Recognition of a chitin-binding type-2 domain by a helical minibinder

The site posed a problem of mixed chemistry. Its strands and loops offered nonpolar side chains among amides, acids and exposed backbone groups, and a binder had to cover the former without burying the latter unpaired. The target was a chitin-binding type-2 domain-containing protein from Opisthokonta.

Target sequence: MFVLFSCSASDFVCPEEDIAETQCLGPKDCLYPNPQDCNSYIQCTVNADQVTGTPVVMPCQPNNPPLQWNDDTKECDYPENSTCPTGKESNIGS

Starting binder, 83 residues: MSAAEALRILEIMRRELDIIEEQMRRQQQKPSREAIRQQQEINWLMLMMDHYIQLLRQGESVSIEHVIKIIEHFIEFVRRLNQ

Computation, not experiment, supplied every structure and every verdict on binding. Each mutant was made from the best design so far, called the template, and compared with it. Swapped residues belong to the binder, and the partners they touched belong to the target.

1. The first mutant combined Trp44→Lys, Leu47→Thr, Met48→Leu and Asp50→Met. Trp44 had covered target Leu25, Gly26, Pro27 and Gln43, hydrogen-bonding to the Gly26 backbone, while Leu47 lay against Gln43, Thr45, Val56 and Met58. With these swaps, the predicted association deteriorated sharply. Lys44 found backbone hydrogen bonds but left Leu25, and Thr47 kept only Gln43. Polar bonds probably could not repay the lost nonpolar cover.

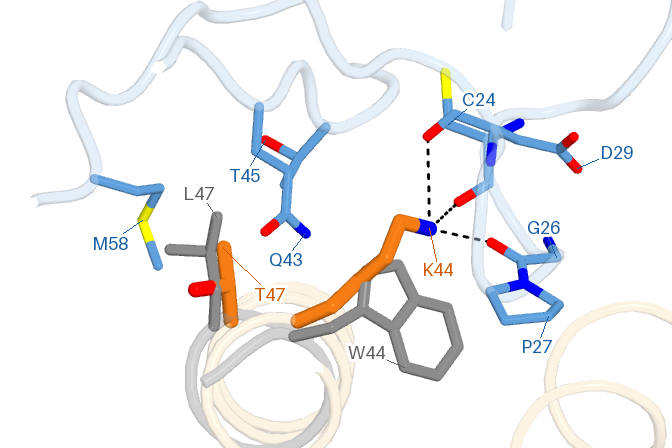
Trp44→Lys and Leu47→Thr near target Gly26, Pro27, Gln43 and Met58, with old side chains gray, new ones orange and target residues blue. These views use one predicted model apiece and draw its polar contacts as dashes; some don't hold up in repeat predictions, and the text doesn't count them.

2. Arg33→Leu, Tyr52→Val, Leu55→Phe and His66→Ile came next. Arg33 had formed a salt bridge with target Asp77, and His66 had rested on Gln23 and Leu25. The computed result was a regression from the template. Leu33 reached Tyr78 and Phe55 met Asn47 and Ala48, but the salt bridge and the Gln23 contact were gone, and either loss may have mattered.

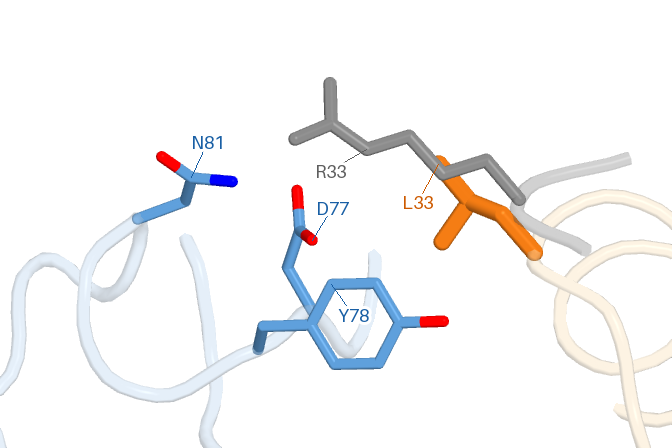
Arg33→Leu beside target Asp77, Tyr78 and Asn81.

3. This mutant carried Gln39→Glu, Leu47→Val, Ser61→Arg and His66→Met. Gln39 had touched target Gln61, and Leu47 the strand residues around Val56. Once the swaps were made, the modelled interaction was undermined. The shorter Val47 missed Thr45 and Val56, Met66 missed Gln23, and binder Arg37 came near target Lys28. Thinner packing and charge repulsion were both plausible causes.

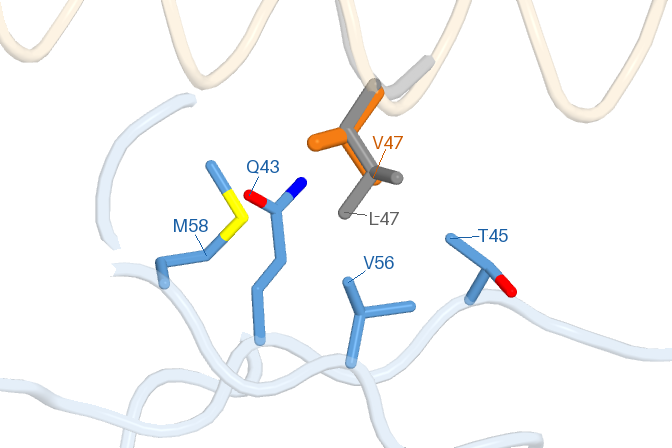
Leu47→Val facing target Gln43, Thr45, Val56 and Met58.

4. Trp44→Phe was paired with Ser63→Pro. The indole had spanned the target's Leu25–Pro27 loop and Gln43, whereas Ser63 only grazed Gln50. In this variant, predicted binding was stronger, and it became the template. Phe44 still covered the loop, without the hydrogen bond or the Gln43 contact. Pro63 settled against Gln50, and binder Tyr52 replaced Met48 on Leu25. A better-fitting ring or a stiffer binder loop could have been responsible.

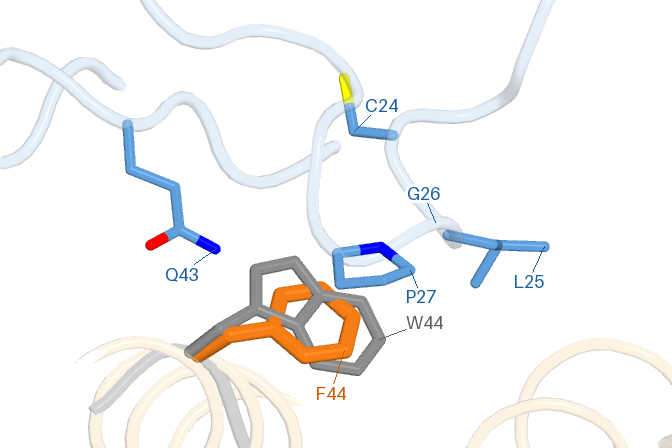
Trp44→Phe at target Leu25, Gly26, Pro27 and Gln43.

5. Ser61→Pro accompanied His73→Asn. Ser61 had no lasting partner, and His73 hydrogen-bonded to the backbone of target Leu25. With this pair, the predicted association held, and the template was retained. Asn73 made the same bond, suggesting that an amide could stand in for the imidazole.

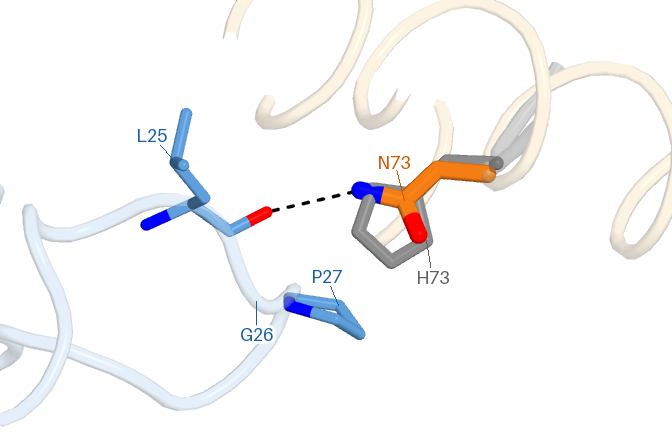
His73→Asn beside target Leu25, Gly26 and Pro27.

6. Lys30→Arg, Phe44→Tyr, His51→Phe and Ile70→Ala were combined. Phe44 had covered the Leu25 loop, and His51 had touched target Thr45 and bonded to the Val46 backbone. The prediction was a large regression from the template. Tyr44 gained backbone bonds to Cys24 and Gly26, but Phe51 could not make the Val46 bond, and binder Ala70 and Tyr52 were out of touch with Leu25. These losses may have outweighed the new bonds.

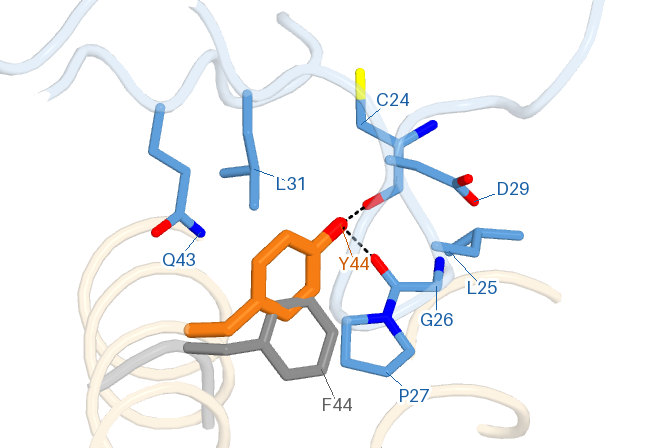
Phe44→Tyr among target Cys24, Leu25, Gly26, Pro27 and Leu31.

7. Pro31→Ile was joined by Leu47→Met. Pro31 had touched target Gln61 and made a backbone bond to Tyr78, while Leu47 occupied its strand patch. Once both were made, the computed interaction was severely undermined. Both new residues kept the old partners, although binder Ile36 left Tyr78 and Tyr52 left Leu25. The contacts hardly explained so large a fall, but both swaps added flexibility, which may have been costly.

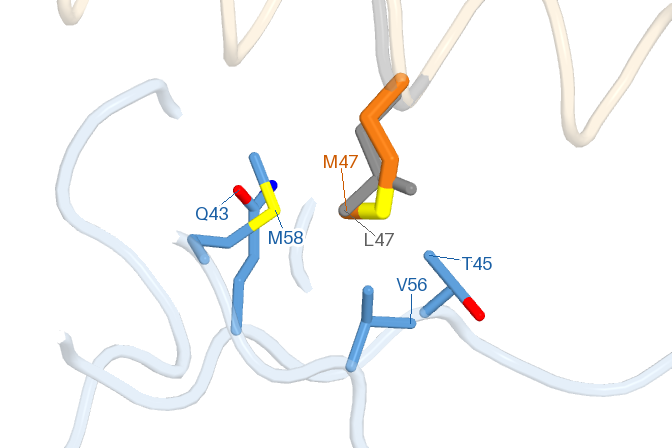
Leu47→Met against target Gln43, Thr45, Val56 and Met58.

8. Lys30→Asp, Pro31→Thr, Phe44→Tyr and Leu47→Phe were tested together. The last three sites had faced target Gln61 and Tyr78, the Leu25 loop and the strand patch, respectively. In this variant, modelled binding was much weaker. Thr31 bonded to Asn63, Tyr44 bonded to Gly26 and Phe47 kept all of leucine's partners, but binder Gln40 slipped off Tyr41. Extra bulk may have disturbed the seating of the helix.

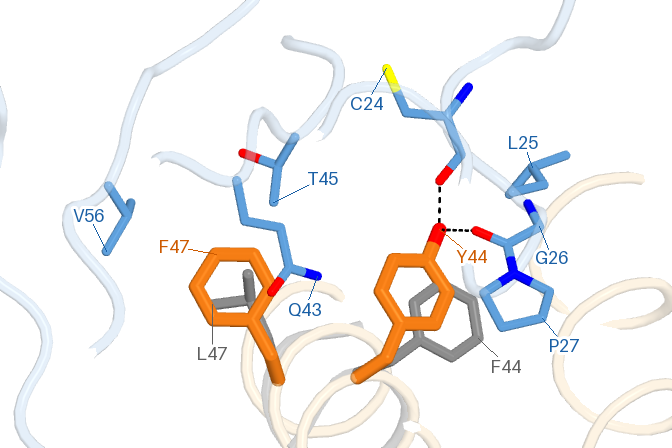
Phe44→Tyr and Leu47→Phe near target Leu25, Gly26, Thr45 and Val56.

9. Met48→Ile and Leu55→Ile replaced two marginal residues, which had brushed target Cys24 and Gln43–Thr45, and Val46 and Ala48, respectively. With these swaps, the predicted association deteriorated. Ile48 reached Leu25, but Ile55 had no stable partner and binder Glu60 left Ala48. Two β-branched residues may have suited the helix poorly.

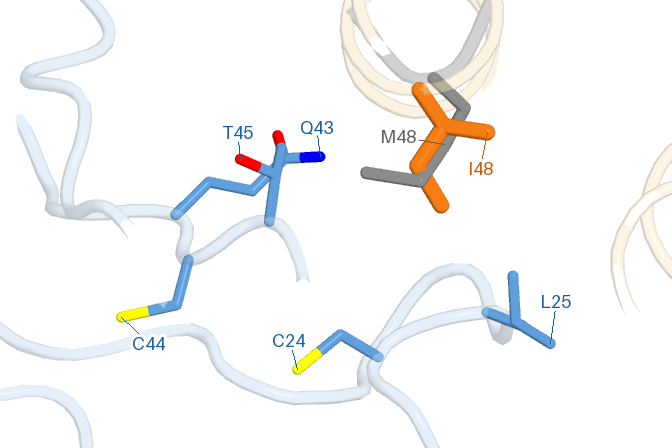
Met48→Ile near target Cys24, Leu25, Gln43 and Thr45.

10. Arg33→Ser and His51→Gly altered the residues that had paired with target Asp77 and the Val46 backbone. The computed result was a step back from the template. Neither replacement held on to the target. The loss of two polar anchors was the likely cause, and glycine may also have loosened the helix.

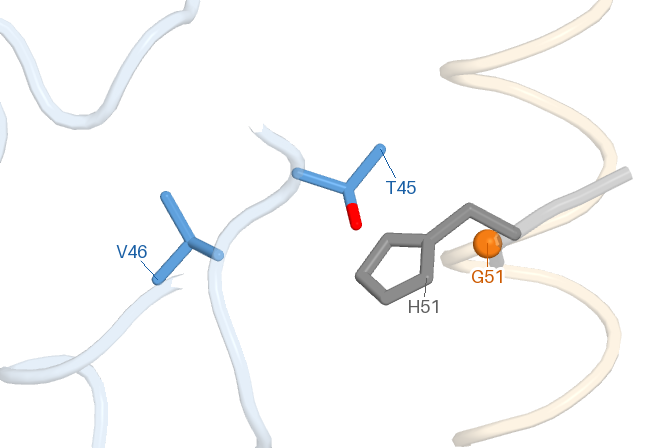
His51→Gly opposite target Thr45 and Val46.

11. This mutant contained Ala35→Arg, Gln40→Asn, Asn43→Gly and Leu47→Val. Gln40 had touched target Tyr41 and Glu75 and bonded to the backbones of Lys74 and Cys76, and Leu47 had spanned the strand patch. Once the swaps were made, the predicted interaction was weakened. Asn40 lost both bonds, apparently too short to reach, and Val47 again missed Thr45.

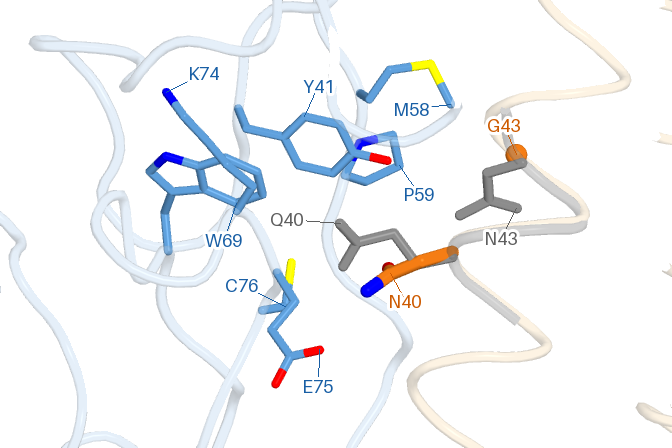
Gln40→Asn and Asn43→Gly near target Tyr41, Met58, Lys74 and Cys76.

12. Lys30→Tyr, Phe44→Gln, Leu47→Glu and Leu55→Ser came together. Phe44 and Leu47 had supplied nonpolar cover for the target's Leu25 loop and strand patch. In this variant, computed binding was weaker. Gln44 left the loop for Leu31, Tyr41 and Gln43, and Glu47 put a carboxylate against Val56 and Met58, probably at a desolvation cost. Binder Pro31 and His73 also lost their hydrogen bonds.

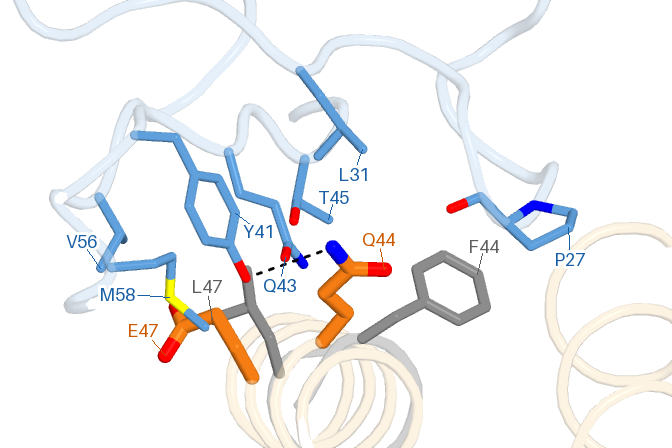
Phe44→Gln and Leu47→Glu near target Leu31, Tyr41, Val56 and Met58.

13. Gln40→Trp, His51→Thr, His66→Tyr and His73→Trp were combined. Gln40, His51 and His73 had all bonded to the target's backbone, and His66 had touched Gln23 and Leu25. With these swaps, the predicted association deteriorated greatly. Tyr66 kept its partners, Trp40 lay on Leu31 and Tyr41, and Trp73 on Pro27, but all three sites lost their backbone bonds. Ring packing seemed a poor substitute.

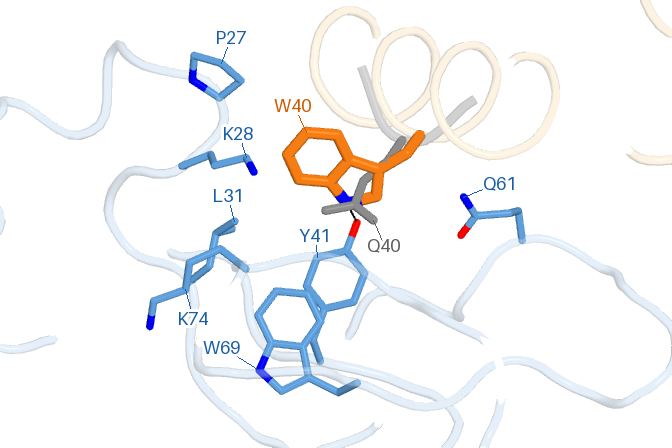
Gln40→Trp among target Leu31, Tyr41, Trp69 and Lys74.

14. His51→Trp was paired with Leu55→Arg. His51 had bonded to the backbone of target Val46, which Leu55 merely brushed. The prediction was essentially no change, and the template stayed. Trp51, which also has a ring NH, kept the bond and added Thr54, while Arg55 bonded to Val46 too. Lost contacts at Leu25, Ala48 and Gln50 may have offset these gains.

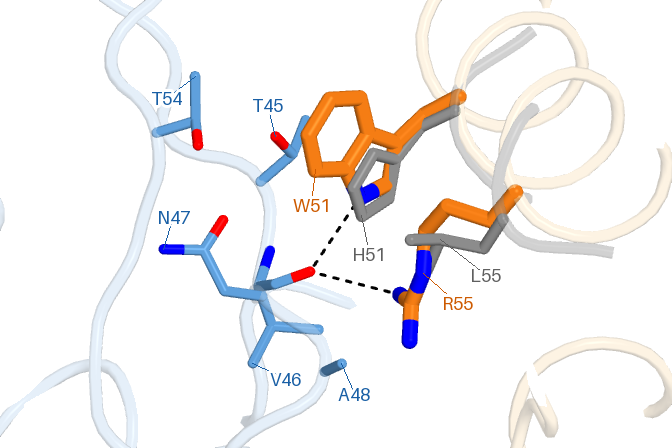
His51→Trp and Leu55→Arg beside target Thr45, Val46, Ala48 and Thr54.

15. Pro63→Tyr accompanied His66→Trp. Pro63 had rested on target Gln50, and His66 on Gln23 and Leu25. Once both were made, the modelled interaction was preserved, and the template was kept. Tyr63 hydrogen-bonded to Gln50, and Trp66 extended to Val46 and Gln50. This edge apparently had room for large rings without rewarding them.

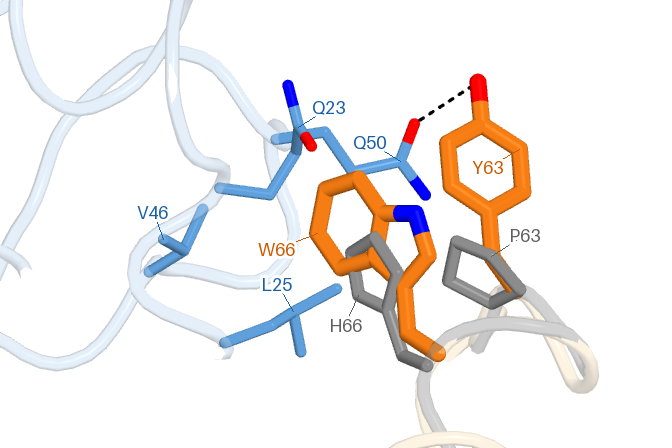
Pro63→Tyr and His66→Trp near target Gln23, Leu25, Val46 and Gln50.

16. Ala35→His and Leu55→Phe replaced residues that had only skimmed target Gln61, and Val46 and Ala48, respectively. In this variant, predicted binding was about as strong as in the template, which was retained. His35 bonded to Gln61, and Phe55 lay on Asn47 and Ala48 while binder Glu60 left Ala48. This suggested that Phe55 had not driven the decline of mutant 2.

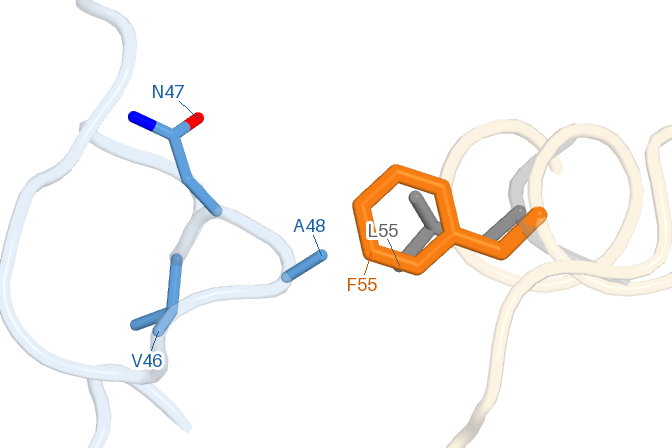
Leu55→Phe beside target Val46, Asn47 and Ala48.

17. Lys30→Ile, Asn43→Asp, Gln54→Arg and His73→Asn were combined. Lys30 had grazed target Tyr78, Asn43 had grazed Tyr41, Met58 and Pro59, Gln54 had no partner, and His73 had bonded to Leu25. With these swaps, the predicted association improved, and the mutant became the template. Asn73 kept the bond, and the other three gained no partners. Binder Arg33 gained Tyr78 as Pro31 lost its bond there. The contacts did not explain the improvement, and no single swap could be credited.

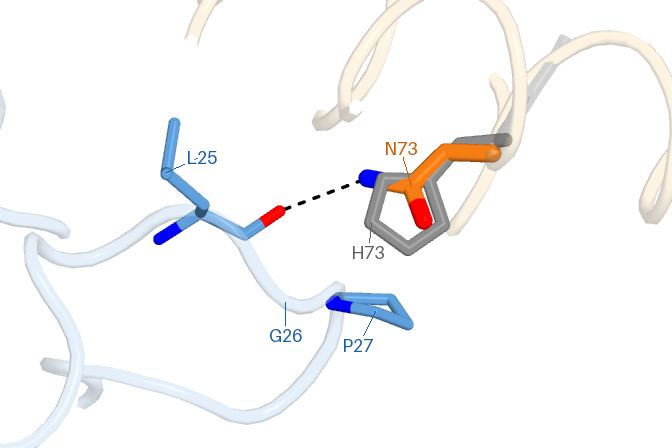
His73→Asn next to target Leu25, Gly26 and Pro27.

18. This mutant carried Gln28→Asn, Pro31→Met, Phe44→Met and Glu60→Ala. Phe44 had covered the Leu25 loop, and Glu60 had touched target Ala48. The computed result was a regression from the template. Met31 made backbone bonds to Asn63 and Tyr78, but Ala60 lost contact and Met44 moved to Leu31, Tyr41 and Gln43. Uncovering the loop was a plausible cause.

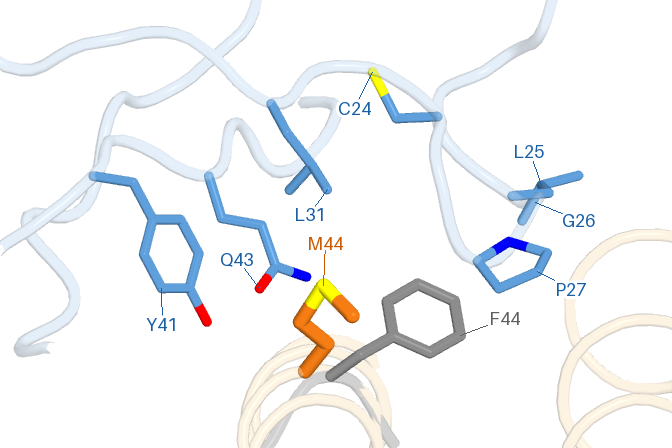
Phe44→Met among target Leu25, Pro27, Leu31, Tyr41 and Gln43.

19. Gln40→Asn was paired with Lys69→Ala. Gln40 had touched target Tyr41 and bonded to Lys74 and Cys76, and Lys69 had lain on Leu25. Once both were made, the predicted interaction was undermined. Ala69 still touched Leu25, whereas Asn40 lost both bonds and Tyr41. As in mutant 11, the shorter amide was the likely liability.

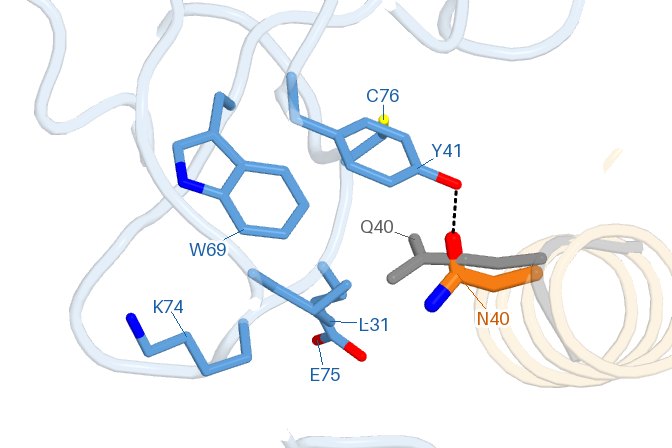
Gln40→Asn facing target Tyr41, Lys74, Glu75 and Cys76.

The best design was mutant 17, carrying Lys30→Ile, Asn43→Asp, Trp44→Phe, Gln54→Arg, Ser63→Pro and His73→Asn. Its interface was modelled with confidence, and its predicted binding was far better than that of the starting binder.

Final sequence: MSAAEALRILEIMRRELDIIEEQMRRQQQIPSREAIRQQQEIDFLMLMMDHYIRLLRQGESVPIEHVIKIIENFIEFVRRLNQ

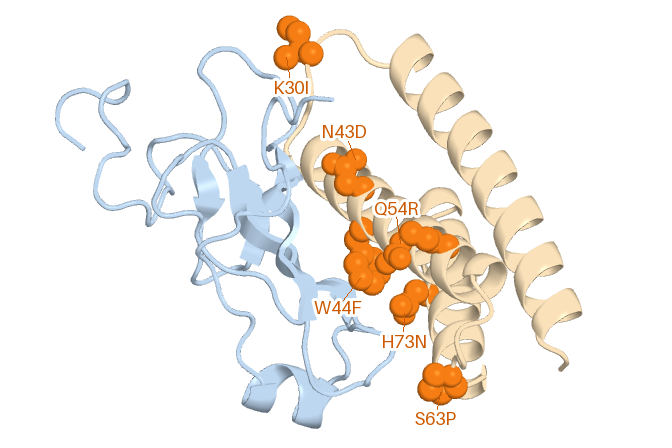
The final complex, with the target pale blue, the binder pale orange and side chains differing from the start as orange spheres.

The predictions favored a nonpolar center on the binder's second helix, with Phe44 over the target's Leu25–Pro27 loop and Leu47 against Gln43, Thr45, Val56 and Met58. Around it they favored polar groups with the right reach: Gln40 for the Lys74 and Cys76 backbones, a ring NH at position 51 for Val46, and asparagine or histidine at 73 for Leu25. Arg33 and Arg37 paired with target Asp77 and Glu75, and binder Ile36 covered Leu67 and Tyr78. Binder positions 55, 63 and 66 accepted larger rings without predicted gain.

The changes to avoid were a shorter or bulkier residue at 40, polar or flexible replacements for Phe44, any tested substitute for Leu47, and loss of Arg33, Pro31 or the hydrogen bond at 51. Because swaps always came in groups, these remained inferences. Added contacts alone were no assurance of better predicted binding.